Biochemist: The target is an HTH arsR-type domain-containing protein from Sphingomonas.

Target sequence: MELDRAVVAFAALAQATRLRTLQLLVGHDGREVRASDIAAALEVPSNTMSTHLAILNRAGLVKSVRNGREVLYSADPKAVHDLLGFAGETILPSDKRLKTRQ

Starting minibinder sequence: SAAAEAKIAMIKVLKELIKPLAKKAKKEEEEGEEGVNAFGISKSEAIEFLERLIDFFKDRDEETYKELEEIKKEIEQ

Co-folded model of the target and the binder:
Amino acid sequence: MELDRAVVAFAALAQATRLRTLQLLVGHDGREVRASDIAAALEVPSNTMSTHLAILNRAGLVKSVRNGREVLYSADPKAVHDLLGFAGETILPSDKRLKTRQ
Amino acid sequence: SAAAEAKIAMIKVLKELIKPLAKKAKKEEEEGEEGVNAFGISKSEAIEFLERLIDFFKDRDEETYKELEEIKKEIEQ
């Protein structure tokens, strides 16, 4: 993951509702969840939730699929995996021994 | 500095994301389910990531450090 993508991702997650949304979706292990169910679980009004989900989608952190009149969301597996990889390479202090292990 | 504060904020986001990922990785190993979890993270990878977060927080945020240690212990059981 390039730095520019990581900055966009972290900026999108620098808001409590959006962070809790991604946590919820990660906990569903990539399964799709209705936007209305996310809003209910987080106790957030539907219009506010739709705005947050759009921001997360634009940042590439979640995927959306239209199913009739409903929109279903899931955590983007590659985006989440790449963000952890970026964090491990660039953000977290590293033990130099870990690099030689590869 | 502002760069150091941004790094800490990013790491705090990461700790909230690793929690559900680590629990899913443990559950899938215990159940013997086929396939990798949706995020491609094994139990051993989650533990390694938790250890790095623990090292980061142990001199910075005692409550977070203890929380992460508990999660690691649960996963190792």

Structural biologist: All structures and outcomes here are computed rather than measured, so real binding may differ.

Biochemist: Would L17Q + F56M be expected to raise or lower binding relative to the starting binder, our first template?

Structural biologist: Lower it sharply, most likely. In the template, L17 on the first helix meets the target's L19 and L22, and F56 on the second rests against its P93. The variant has no reliable docked position. A polar glutamine probably suits those leucines poorly, but the two replacements can't be judged separately.

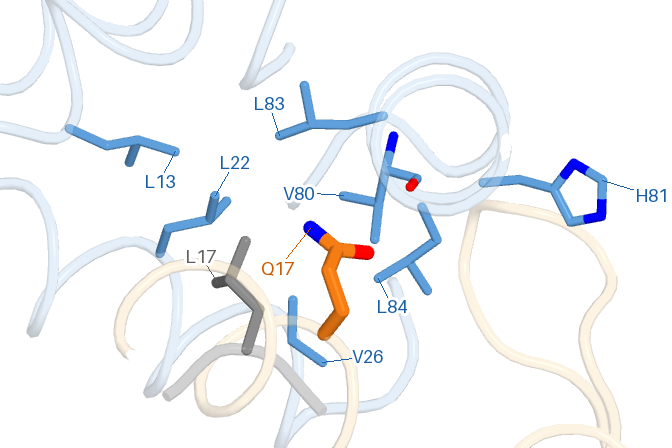
L17Q laid onto the template's pose near target L22, V26 and L84, with the old side chain gray, the new one orange and target residues blue. Dashes in these pictures mark polar contacts in a single prediction; the text follows the consensus of the predictions, so the two can differ.

Biochemist: How does the L21F design compare in prediction: better, worse or tied?

Structural biologist: Worse. Leucine and phenylalanine at this first-helix position both touch the target's V26, V80 and L84, and the binder's I41 now reaches L84 too. The contacts don't explain the decline, though a rigid ring may fit this hydrophobic patch less comfortably.

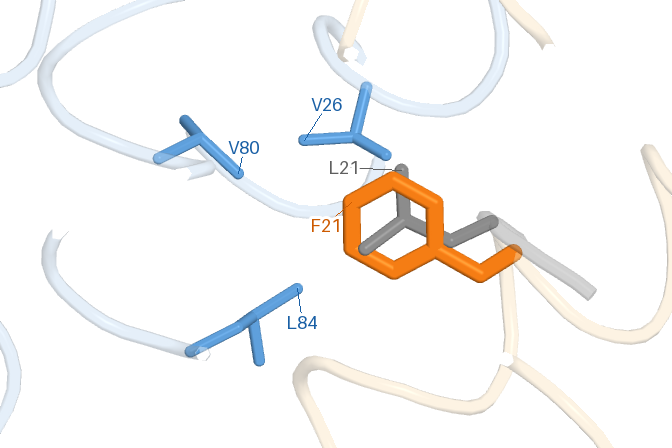
L21F beside target V26, V80 and L84.

Biochemist: What does P20G do to predicted affinity?

Structural biologist: It lowers it. The proline, in the first helix, lies against the target's V26, whereas glycine keeps no stable contact. The binder's F49 picks up target G88, but that apparently doesn't make up for a missing ring and a more flexible backbone.

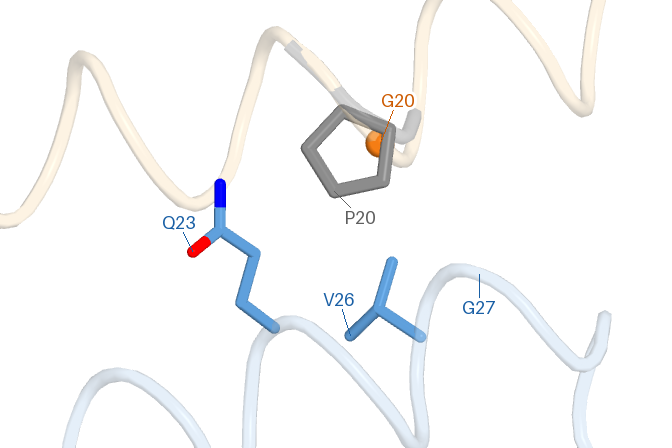
P20G with target Q23, V26 and G27.

Biochemist: Is F49S bad news for modelled binding?

Structural biologist: Yes, very bad. F49 extends from the second helix to the target's L84 and L92, and with serine the model can't place the binder with confidence. A small polar side chain presumably leaves those leucines uncovered, and may weaken the binder's own core.

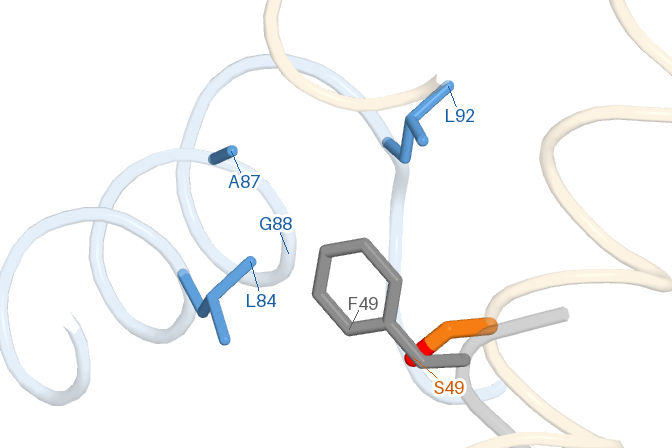
F49S with target L84, A87, G88 and L92.

Biochemist: Predicted gain, loss or no change from I18N + F56L?

Structural biologist: A large loss. I18, in the first helix, only grazes the target's L84, and F56 covers its P93; afterwards the docking is uncertain. Asparagine could disturb the helix, or leucine could replace the ring poorly. Both designs that change F56 fare badly, but each carries another replacement.

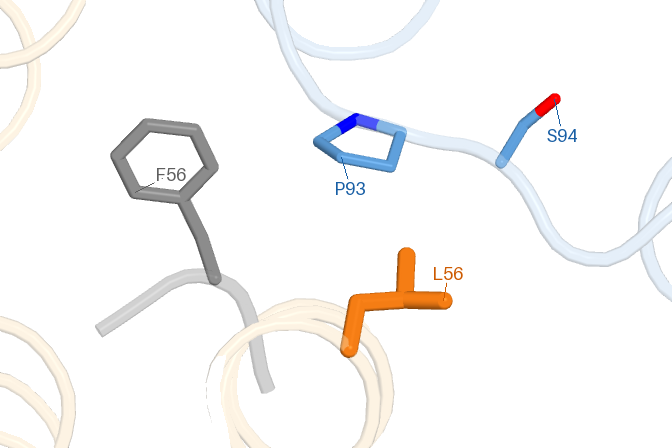
F56L laid onto the template's pose beside target P93 and S94.

Biochemist: Should R52I raise or lower predicted binding?

Structural biologist: Lower it, most likely. From the second helix, R52 hydrogen-bonds to the target's backbone at G88 and P93 and lies along L92, S94 and L98. Isoleucine touches I91 and L92, but its side chain can't form those bonds, which may be the cost. Other contacts shift too: the binder's M10 gains target F86, A87 and T90, while its I11 and F49 lose L92 and its L14 loses F10.

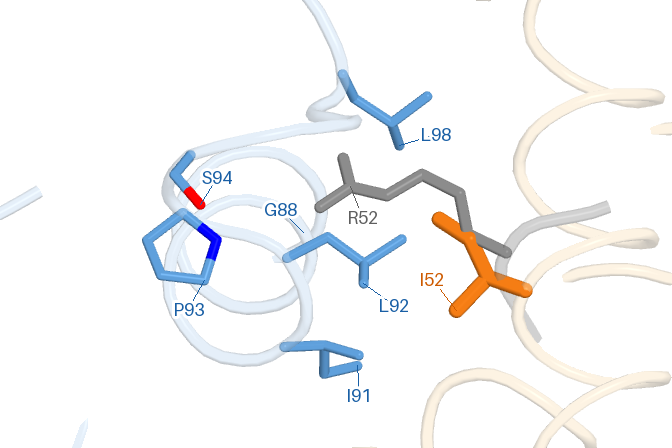
R52I with target G88, I91, L92, P93, S94 and L98.

Biochemist: Where do the predictions put V13A + K24R: ahead, behind or level?

Structural biologist: About level, so the template stays. Both sit in the first helix. V13 touches the target's F10 and L13, while alanine touches its L19 instead. Arginine at 24 lies against target D29, as lysine does. Keeping a nonpolar residue and a positive charge seems tolerable, although opposing effects could cancel.

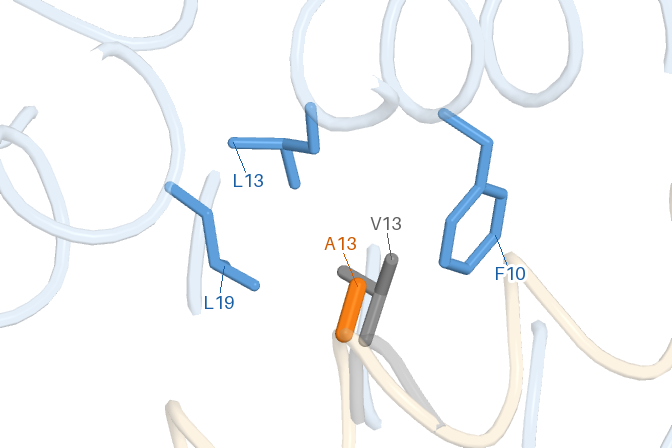
V13A with target F10, L13 and L19.

Biochemist: What happens to computed affinity with L17F?

Structural biologist: It falls. The leucine fits against the target's L19 and L22, but phenylalanine leaves the binder without a dependable pose. Since the ring is also hydrophobic, I infer that size or shape matters here.

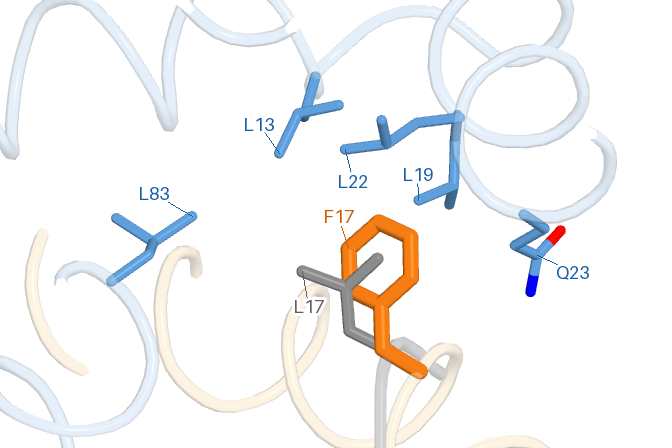
L17F with target L13, L19, L22, Q23 and L83.

Biochemist: Is L17V + R52K unwelcome news for predicted binding?

Structural biologist: Neither bad nor good, and we keep the template. Valine only brushes the target's L19, L22, V80 and L84, so position 17 seems to accept a smaller side chain more readily than a larger one. Lysine retains arginine's hydrogen bond to the target's G88 backbone and its contact with L92, though not the bond to P93. That suggests a long hydrogen-bond donor is what position 52 needs.

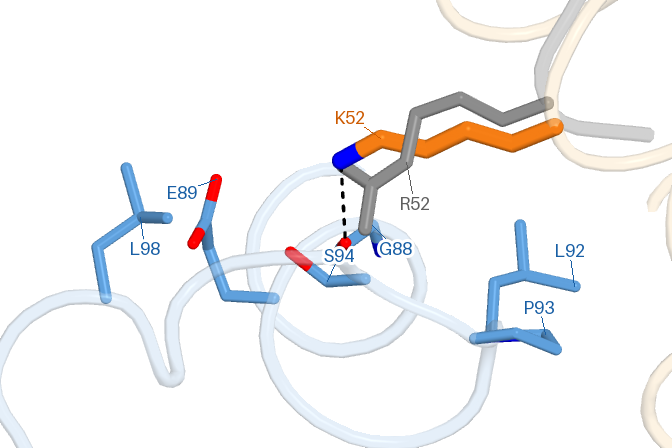
R52K with target G88, L92, P93, S94 and L98.

Biochemist: Does the model give a gain, a loss or no change for L21I + D55E?

Structural biologist: A gain, and this becomes the template. Isoleucine keeps the target's V26 but gives up leucine's contacts with V80 and L84. Position 55, in the second helix, has no lasting target contact either way. The binder's loop residue F39 gains a backbone hydrogen bond to target H81. The loop may settle better, or glutamate may favor the helix, but neither replacement can take the credit alone.

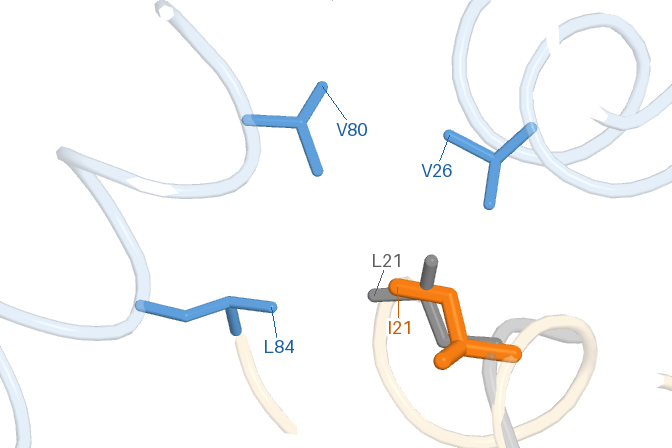
L21I beside target V26, V80 and L84.

Biochemist: Would M10Q be expected to strengthen or weaken binding?

Structural biologist: Strengthen it greatly, most likely, so it carries forward. The methionine, in the first helix, touches the target's F10 and I91. Glutamine keeps only F10, and the binder's F39 loses target D29. These contacts don't account for the improvement. Perhaps the site is partly exposed and suits a side chain of similar length with a polar tip.

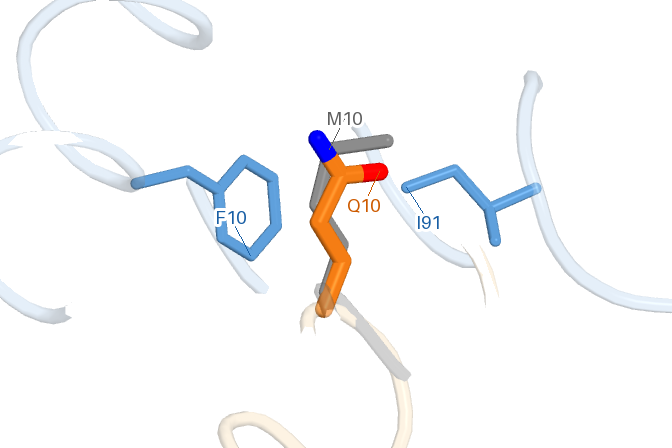
M10Q with target F10 and I91.

Biochemist: Is A38S predicted to be better, worse or a tie?

Structural biologist: Worse. Alanine, in the loop between the helices, makes a backbone hydrogen bond to the target's D29 and touches D29 and P77. Serine bonds to both the side chain and backbone of D29, and the binder's F39 regains D29, but the alanine's backbone bond and P77 contact disappear. The new bonds may not repay those losses.

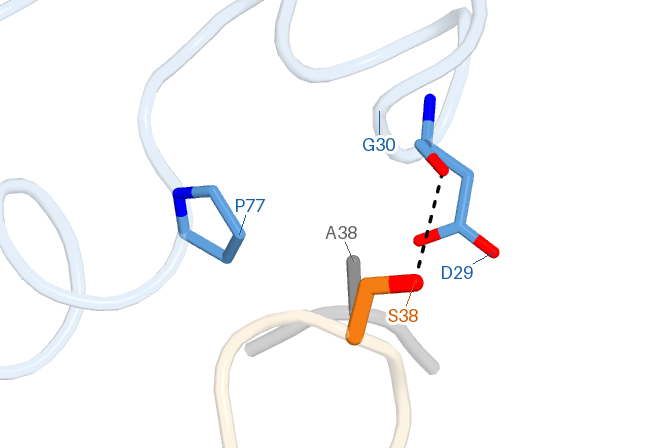
A38S with target D29, G30 and P77.

Biochemist: What does K24T + A38S do to expected affinity?

Structural biologist: It raises it, giving a new template. K24 forms a salt bridge with the target's D29; threonine drops that and nestles against G27 and D29. S38 now has its own backbone bond to D29 along with the serine bonds seen before. The binder's Q10, L17 and I21 also gain target I91, L19 and L84, respectively. Since A38S alone does worse, K24T makes the difference in this setting, perhaps by leaving D29 free for the serine.

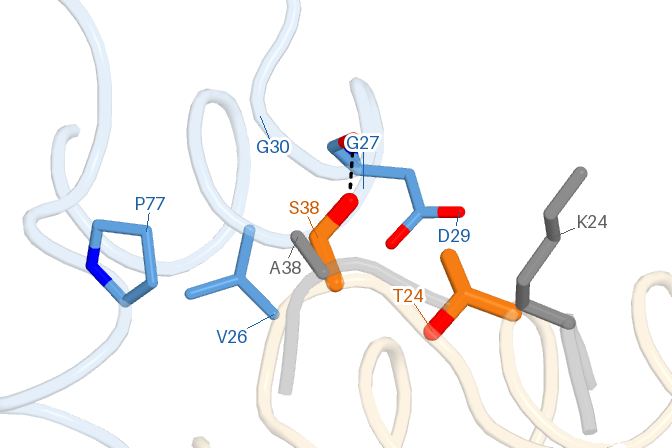
K24T + A38S with target V26, G27, D29, G30 and P77.

Biochemist: Does Q10M + S38A spell trouble for modelled binding?

Structural biologist: Yes, it does worse. Methionine touches the target's F10 and I91, just as glutamine does here. Alanine keeps its backbone bond to target D29 but lacks the hydroxyl's bonds, and the binder's F39 loses its bond to H81. This fits the earlier preference for glutamine, though the serine's share can't be separated out.

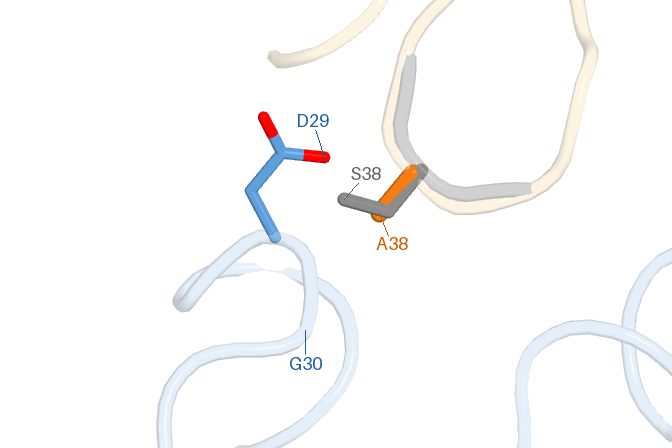
S38A beside target D29 and G30.

Biochemist: Expected gain, loss or no change with I18L + S44K?

Structural biologist: Essentially no change, so neither is kept. Position 18 in the first helix and position 44 in the second have no consistent target contact before or after, which may explain the tolerance. The binder's I21 gains target V80, while its R52 loses a hydrogen bond to the backbone of target L92.

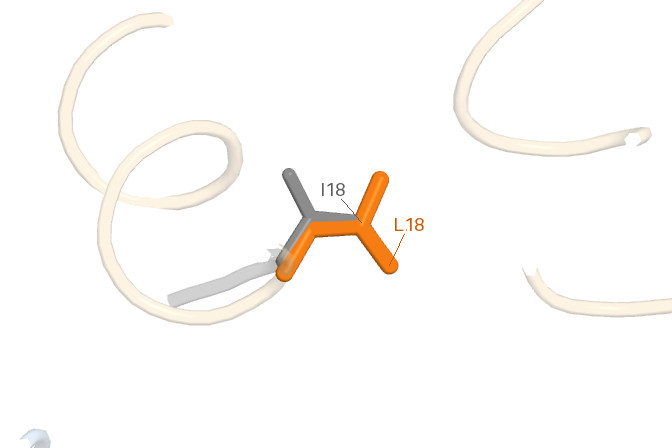
I18L, with no target residue near enough to be drawn.

Biochemist: Would Q10I + R52M push predicted binding up or down?

Structural biologist: Far down, most likely. Isoleucine keeps the target's F10 but trades I91 for A87. Methionine still lies against the target's G88 and L92, yet loses arginine's hydrogen bonds to their backbone. Both polar tips vanish together, so I can't divide the blame, but the result agrees with R52I.

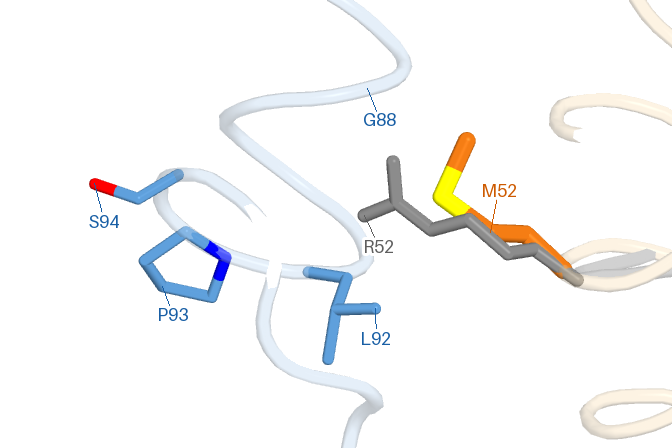
R52M with target G88, L92, P93 and S94.

Biochemist: Which design is best overall?

Structural biologist: The template carrying M10Q + L21I + K24T + A38S + D55E. It is predicted to bind far better than the start, with a confidently modelled interface.

Its sequence: SAAAEAKIAQIKVLKELIKPIAKTAKKEEEEGEEGVNSFGISKSEAIEFLERLIEFFKDRDEETYKELEEIKKEIEQ

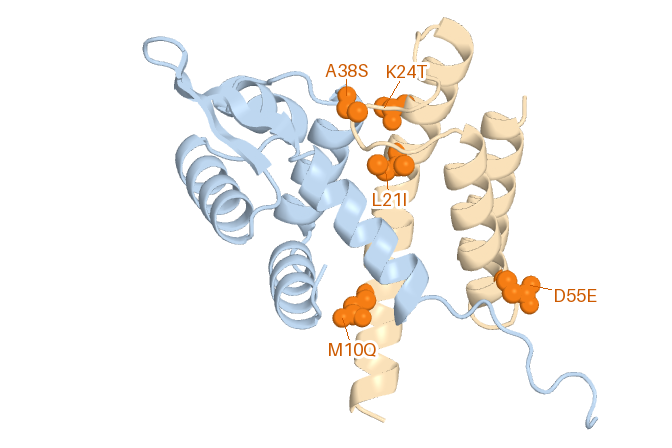
The whole final complex, with the target pale blue, the binder pale orange and side chains that differ from the start as orange spheres.

Biochemist: What does this target want from a binder?

Structural biologist: The predictions favor a fitted hydrophobic surface with a few well-placed polar groups. On the binder, that means a modest aliphatic residue at 17 for target L19 and L22, proline at 20 for V26, and isoleucine at 21 for V26 and L84, although that choice appears only alongside D55E. The binder's F49 covers target L84, A87 and L92. Its I11, L14, F39 and L53 add nonpolar contacts, and its E16 bonds to target Q23, but those positions are never varied.

Among the binder's polar positions, the predictions favor glutamine at 10 beside target F10 and I91, arginine or perhaps lysine at 52 for the backbone around G88, and threonine at 24 together with serine at 38 around D29.

They argue against phenylalanine at 17 or 21, glycine at 20, serine at 49, a nonpolar residue at 52, and serine at 38 while lysine remains at 24. Polar replacements at 17 or 18 and changes to F56 also look risky, though that evidence comes only from paired replacements.